An isoleucine on a loop of the target, a phosphoesterase from Lipacirellulaceae, offered a conspicuous hydrophobic foothold in an otherwise largely polar site. The starting design, a 93-residue minibinder, covered it with helix 1 and laid helix 2 across the neighboring loops. All structures and outcomes described here were computed, and none was verified by measurement.

Target sequence: MRLGLISDTHGHEQLTRQAVRMLESLGVDALLHCGDIGSPEIVEMLAAWRPYYVFGNCDIDRQPLRDAIARWGGVCCEEFADLTLAGERVALLHSHDRQKFRQVIQSDSYALVCYGHTHTAAIDRHGETLVVNPGAIYRANPHSIGLVELPGLDAQIISL

Starting binder sequence: GLKEKLEAAKKFFERWDKAFDKQKKKLEKTGNFSPEVEKDMAESGVNQLMNIYGKPFGADDDLQKKLLSKVVNKESFKKAFPEFLKAVEEKHQ

Modelled complex:
Amino acid sequence: MRLGLISDTHGHEQLTRQAVRMLESLGVDALLHCGDIGSPEIVEMLAAWRPYYVFGNCDIDRQPLRDAIARWGGVCCEEFADLTLAGERVALLHSHDRQKFRQVIQSDSYALVCYGHTHTAAIDRHGETLVVNPGAIYRANPHSIGLVELPGLDAQIISL
Amino acid sequence: GLKEKLEAAKKFFERWDKAFDKQKKKLEKTGNFSPEVEKDMAESGVNQLMNIYGKPFGADDDLQKKLLSKVVNKESFKKAFPEFLKAVEEKHQ
Repeated sequence: MRLGLISDTHGHEQLTRQAVRMLESLGVDALLHCGDIGSPEIVEMLAAWRPYYVFGNCDIDRQPLRDAIARWGGVCCEEFADLTLAGERVALLHSHDRQKFRQVIQSDSYALVCYGHTHTAAIDRHGETLVVNPGAIYRANPHSIGLVELPGLDAQIISL
Repeated sequence: GLKEKLEAAKKFFERWDKAFDKQKKKLEKTGNFSPEVEKDMAESGVNQLMNIYGKPFGADDDLQKKLLSKVVNKESFKKAFPEFLKAVEEKHQ
């Protein structure tokens, strides 16, 4: 499974469209959005992958986002998702709730933890857990996405 | 029509303003509010405004860039909002 990671789109359609073209060219099979979605139009643009979404700190008017996620066949996970993808346990959250993020990391219960919020791409390891921030679509230099091969847990940051 | 869309944009900003204050209080309680976070929240509001109430009615990327250059917090977004309404009205002509 080729897992795409996107985060911090903040409703910016032009930059998100560049990310969509990259996700298509890479042949991504599944997509996670790590929060700060920004607007319903972002959800429509990502609809081909039916992503799992979490909300970020900037997702303050959430009902239109929930409605769009449902309309376009994605999964609204509110602020945290505990997933099984290709037999690997995956946590998805934005990380603006620092206590929750620390708890998830320190649990050693996940093969992969995907997060956003910092607008800084990172691939780190905590024990056996791979911890990935794909970087941000909005307000980042460079703009980036993440790519993770499952189950093997090979992660890359792809600049746009 | 245009008049109805401008009124909807005003109602959007009213809802956004209230939702912003609620989220700010929540983040402050956990020590997660900062000028950088406020800027991100305000810019996300501008982008949502543009997507729903701007670009469908002829507003362009230049207006979006102009608004984003001025908006660094809730108050600067509030000050820039009338400029958005005027620009959308002018593009309808």

Each mutant was made from the baseline, meaning the best design up to that point, and was compared with it. Every swap was in the binder.

## Mutant 1: position 32

N32->Y was likely a major setback. From a binder loop, N32 had hydrogen-bonded to the backbone of target H96 and rested against target R98. With tyrosine there, the binder could not be placed reliably. The ring may have been unable to reproduce the short amide's polar contact, though no dependable structure showed this. The starting design remained the baseline.

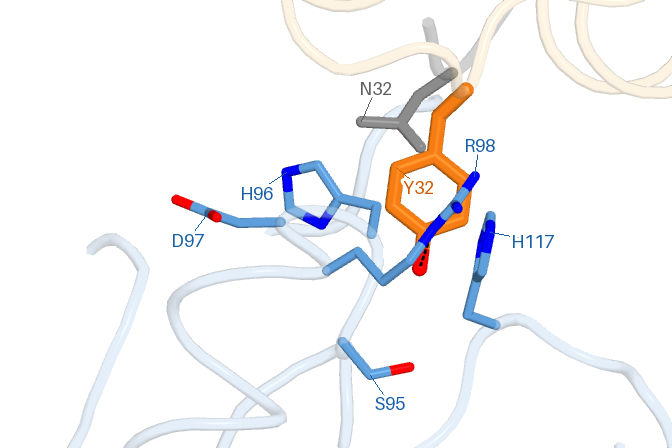
N32->Y near target S95, H96, D97, R98 and H117, with the old side chain gray, the new one orange and target residues blue. Throughout, dashed lines are the polar contacts of just the one model drawn; some don't hold up in repeat predictions, and the text doesn't count them.

## Mutant 2: positions 47, 52 and 61

N47->S + I52->Y + D61->H, when placed in the baseline, shifted predicted binding unfavorably. On helix 2, N47 had hydrogen-bonded to the backbone of target H10, whereas serine only grazed target H10, H12 and Y138. Tyrosine lost the isoleucine's contact with target P40, and binder position 61, on helix 3, had no lasting contact either way. Hydrogen bonds from binder E43 to target Y138 and binder N51 to target S39 also disappeared. Serine's shorter reach may have loosened the helix, but its effect was not isolated.

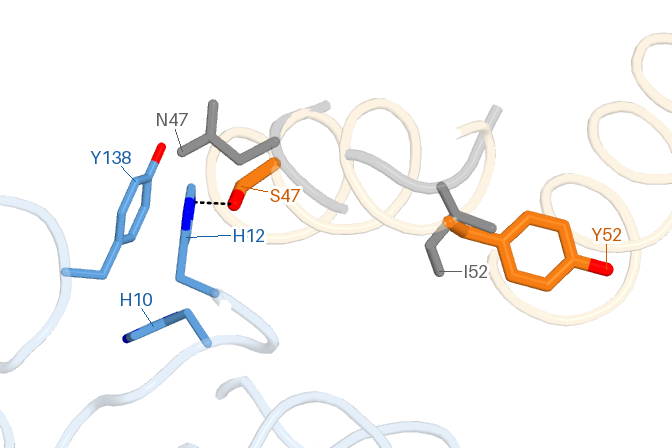
N47->S + I52->Y with target H10, H12 and Y138, the old binder overlaid on the new pose.

## Mutant 3: positions 32, 42 and 52

When N32->D + A42->V + I52->K was introduced, the modelled complex was much tighter. Binder D32 traded the hydrogen bond to target H96 for a salt bridge with target R98. On helix 2, position 42 made no steady contact before or after, and K52 gave up the packing against target P40. Aspartate keeps asparagine's size while complementing arginine's charge, a plausible source of the gain, although the credit belonged to the set. All three swaps were carried forward.

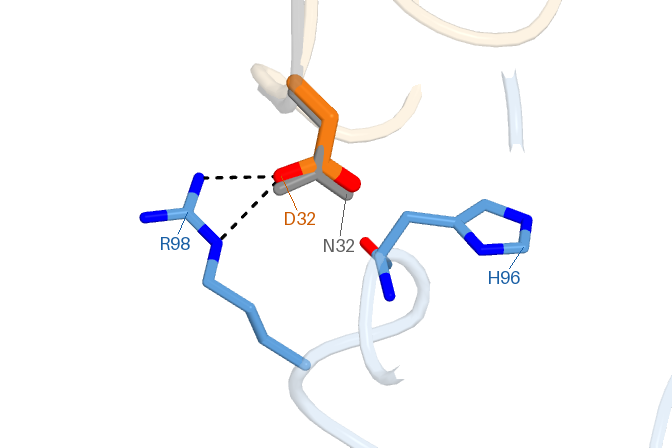
N32->D beside target H96 and R98.

## Mutant 4: position 55

Benchmarked against the new baseline, K55->Y ranked far lower for predicted binding. K55, in the binder loop after helix 2, had formed a salt bridge with target E13. Tyrosine merely brushed target Q14. The acidic side chain presumably needed a positive partner, which a neutral ring could not supply. The lysine stayed.

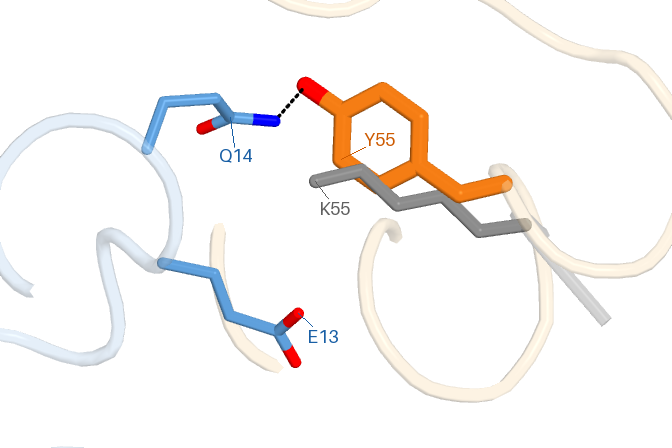
K55->Y beside target E13 and Q14.

## Mutant 5: positions 39, 43 and 51

There was reason to expect that K39->L + E43->D + N51->D made binding much weaker. Along helix 2, K39 had leaned on target R139, while E43 had engaged target Y138 and R139. Binder N51 had hydrogen-bonded to target S39 and the G11 backbone, lying against target E13 and E41. No trustworthy pose emerged. Aspartate at 51 was a reasonable suspect, since it would remove a hydrogen-bond donor and put negative charge beside the glutamates. None of the swaps was kept.

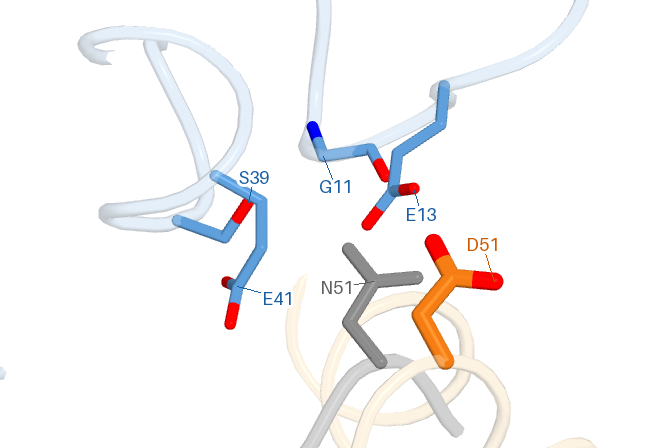
N51->D among target G11, E13, S39 and E41.

## Mutant 6: positions 39 and 43

When K39->W + E43->W was put into the binder, predicted affinity fell sharply. The swaps removed the lysine lying against target R139 and the glutamate that hydrogen-bonded to target Y138 and paired with R139. The mutant's placement was too uncertain to assign new contacts. Two tryptophans one helical turn apart may have been too bulky for this target loop, and the baseline stood.

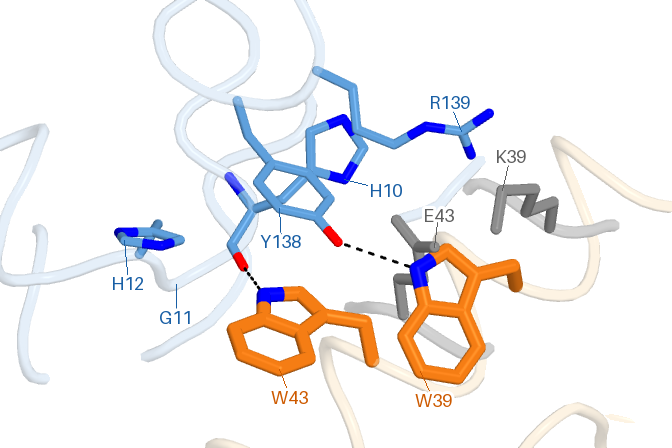
K39->W + E43->W with target H10, G11, H12, Y138 and R139.

## Mutant 7: positions 47 and 51

N47->R + N51->S was likely a severe setback. These helix 2 asparagines had hydrogen-bonded to the target backbone at H10 and G11, respectively, and the mutant had no convincing bound arrangement. Backbone groups have little freedom to follow a new partner, so arginine may have been too long, serine too short, or both. The asparagines were retained.

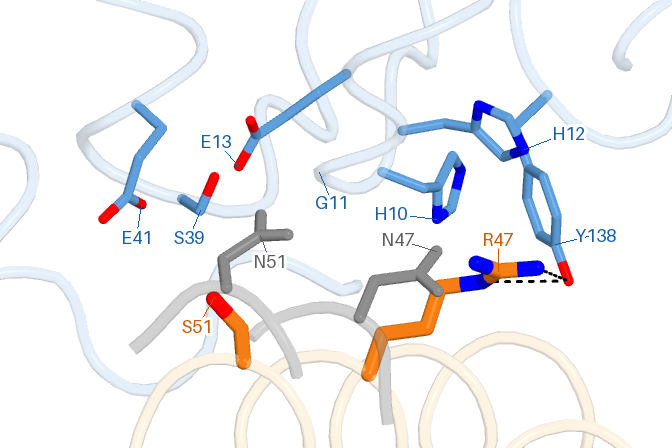
N47->R + N51->S with target H10 through E13, S39, E41 and Y138.

## Mutant 8: position 48

Placing Q48->S in the baseline shifted predicted binding favorably. The helix 2 glutamine had hydrogen-bonded to the backbone of target G38 and packed against target G38 and S39, which serine scarcely reached. The contacts alone did not explain the gain, though a smaller side chain may have let the helix settle more comfortably. S48 joined the baseline.

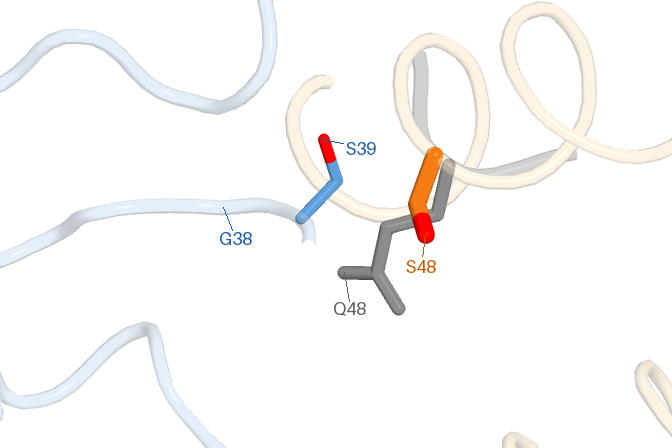
Q48->S beside target G38 and S39.

## Mutant 9: positions 26, 44 and 51

With K26->N + S44->N + N51->Y introduced, the complex was predicted to be much weaker. K26, on helix 1, had paired with target E79 while sitting near the like charge of target R62. On helix 2, S44 had touched target H10, and N51 had bridged target G11 and S39. The mutant could not be positioned with confidence. Larger side chains at 44 and 51 might have crowded those loops, but the causes could not be separated. The set was dropped.

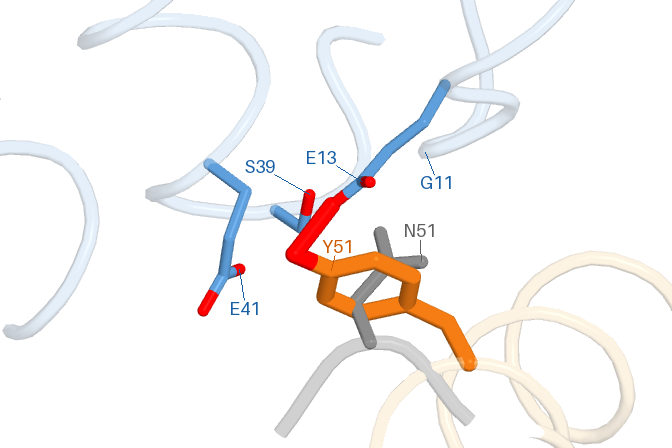
N51->Y among target G11, E13, S39 and E41.

## Mutant 10: positions 16, 41 and 47

Against the baseline, W16->F + M41->P + N47->D ranked far lower for computed binding. Binder W16 had covered target I60, binder M41 had rested on target C58, and binder N47 had bonded to the target H10 backbone. With no reliable pose, several explanations remained open: phenylalanine offers less surface, proline disrupts helices, and aspartate lacks the amide's hydrogen-bond donor. Nothing was carried forward.

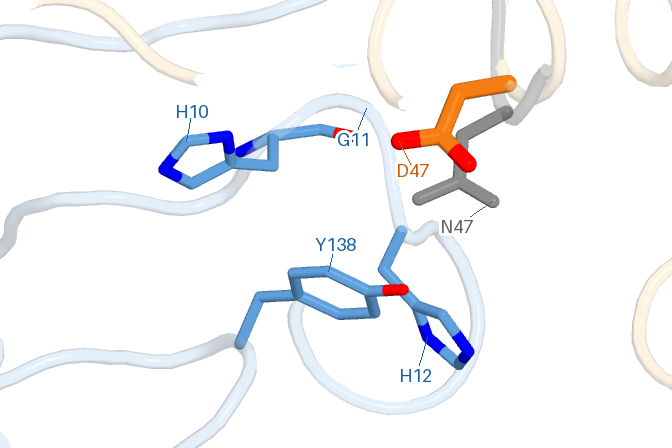
N47->D with target H10, G11, H12 and Y138, the mutant overlaid on the earlier design's pose.

## Mutant 11: positions 23 and 27

Q23->D + L27->E was expected to make binding weaker. On helix 1, Q23 had hydrogen-bonded to the backbone of target N57 and touched target I60. Aspartate kept only the I60 contact. Binder position 27 skimmed target N57 as either leucine or glutamate. The lost hydrogen bond was the simplest explanation, although added negative charge could also have mattered. The baseline was unchanged.

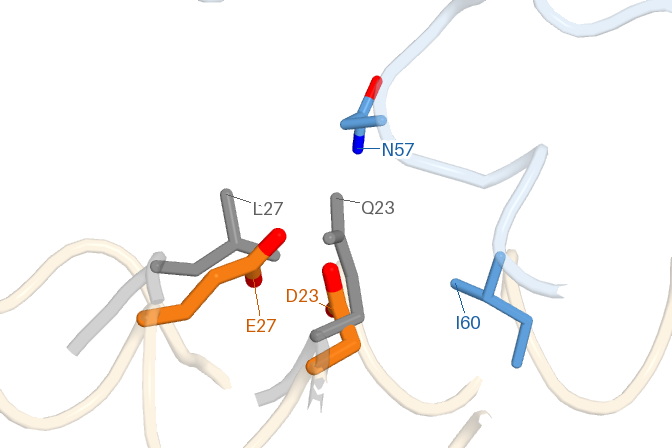
Q23->D + L27->E beside target N57 and I60.

## Mutant 12: positions 16 and 44

With W16->F + S44->A in the binder, predicted affinity dropped steeply. Binder W16 had packed against target I60 and binder S44 against target H10, but the mutant yielded no dependable pose. Both swaps looked conservative, yet one shrank a hydrophobic surface and the other removed a hydroxyl beside a histidine. Either could have been responsible, and neither was kept.

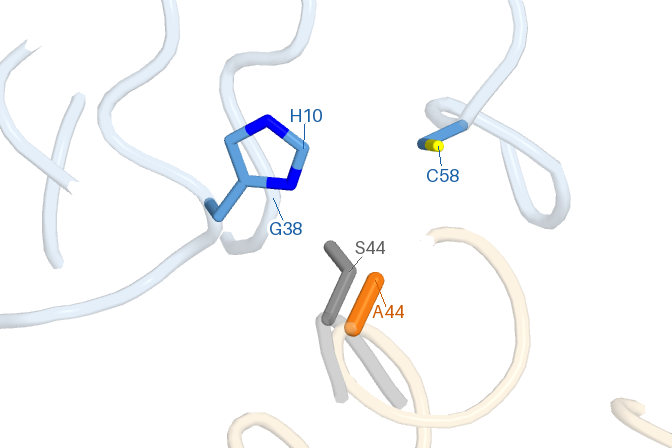
S44->A with target H10, G38 and C58.

## Mutant 13: position 61

D61->Y was likely a wash. The binder's aspartate, on helix 3, had only glanced off target Q14, while tyrosine lay against target H12 and Q14. The extra contact brought no clear predicted benefit, perhaps because it sat at the rim of the interface. The baseline kept aspartate.

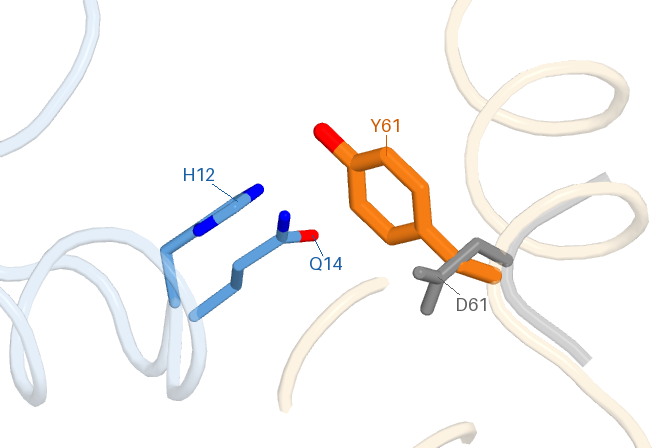
Binder D61->Y beside target H12 and Q14.

## Mutant 14: positions 47, 51 and 68

N47->E + N51->R + L68->F, placed in the baseline, shifted predicted binding very unfavorably. The binder again lost the asparagines that held the target backbone at H10 and G11, while L68, on helix 3, had made only marginal contact with target Y138. No credible pose resulted. Arginine might seem suited to target E13 and E41, but fit to the backbone probably mattered more than charge. All three swaps were discarded.

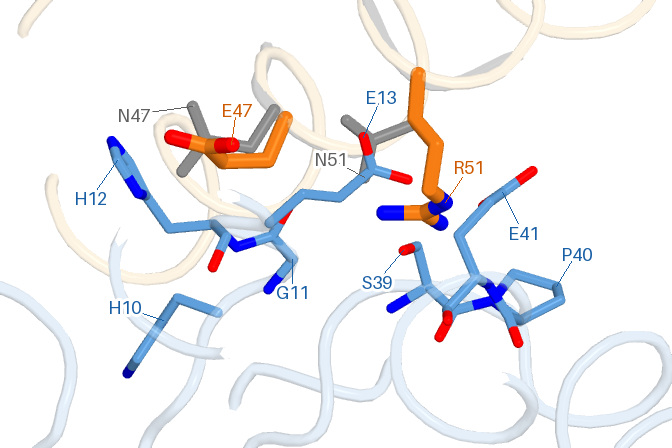
N47->E + N51->R with target H10 through E13 and S39 through E41, the mutant overlaid on the earlier design's pose.

## Mutant 15: positions 19 and 43

When A19->L + E43->A was introduced, the modelled complex was tighter. On helix 1, leucine kept alanine's contact with target I60 and also reached target D61. On helix 2, A43 still touched target Y138 but gave up the hydrogen bond to it and the salt bridge with target R139. New packing appeared from binder D40, N47 and L68 to target H10, H12 and Y138, respectively. A closer overall fit may have outweighed the lost polar contacts. Neither swap was tested alone, and both entered the baseline.

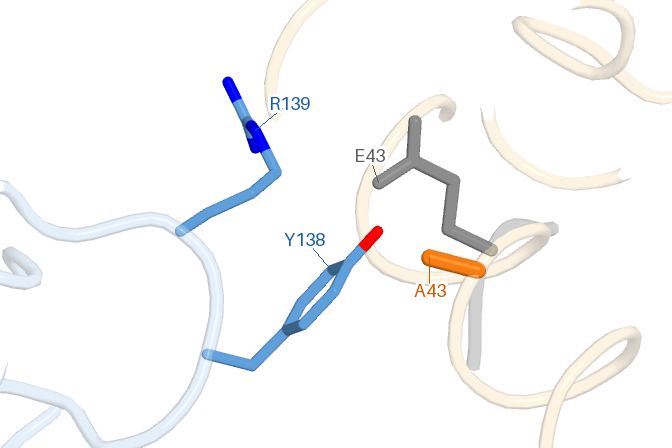
E43->A beside target Y138 and R139.

## Mutant 16: positions 20 and 32

Benchmarked against that baseline, F20->Y + D32->W ranked about equally for predicted binding. Binder position 20, on helix 1, only grazed target I60 with either ring. Binder D32 by now made just faint contact with target H96 and R98, and tryptophan instead lay against target H96 and D97. Binder K39 also lost contact with target R139. The tolerated tryptophan suggested that bulk alone had not caused the earlier tyrosine result. Neither swap was adopted.

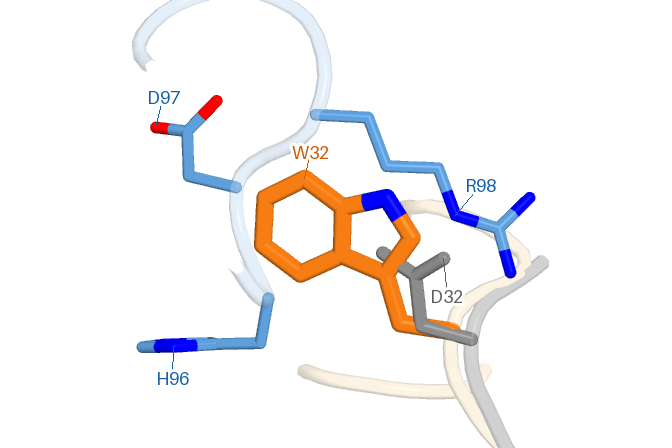
D32->W beside target H96, D97 and R98.

## Mutant 17: position 51

There was reason to expect that N51->T made binding much weaker. Threonine still touched target E13 and E41 but lost the hydrogen bonds to target S39 and the G11 backbone. The salt bridge from binder K55 to target E13 also vanished, and a new hydrogen bond from binder S48 to the target G38 backbone evidently did not compensate. This single swap gave the clearest evidence that the amide's reach and geometry mattered. N51 stayed.

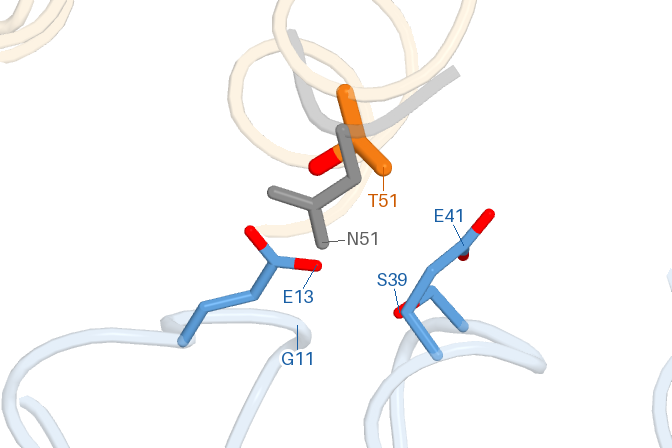
N51->T among target G11, E13, S39 and E41.

## The final design

Mutant 15 was the best overall, ranking far above the start for predicted binding, with a confidently modelled interface. It carried A19->L + N32->D + A42->V + E43->A + Q48->S + I52->K.

Final binder sequence: GLKEKLEAAKKFFERWDKLFDKQKKKLEKTGDFSPEVEKDMVASGVNSLMNKYGKPFGADDDLQKKLLSKVVNKESFKKAFPEFLKAVEEKHQ

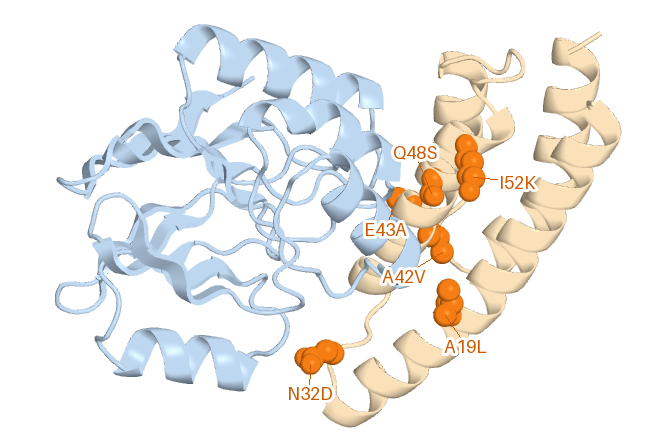
The final complex, with the target pale blue, the binder pale orange and side chains that differ from the start as orange spheres.

## What the target wanted

The predictions most clearly favored asparagine at binder position 51, hydrogen-bonding to target G11 and S39, and lysine at 55, pairing with target E13. They also supported binder N47 and Q23 against the target backbone at H10 and N57, and a small polar S44 beside target H10, though that evidence came from combined swaps. Hydrophobic cover came from binder W16 and L19 over target I60, and binder M41 against target C58.

Small side chains were favored at binder position 48 and, alongside L19, at 43. Aspartate at 32 belonged to the largest gain, but its salt bridge with target R98 did not persist. The predictions argued against replacing the helix 2 asparagines, removing the charge at 55, or pairing tryptophans at 39 and 43 or acids at 23 and 27. Proline within helix 2 also appeared only in a heavily disfavored mutant.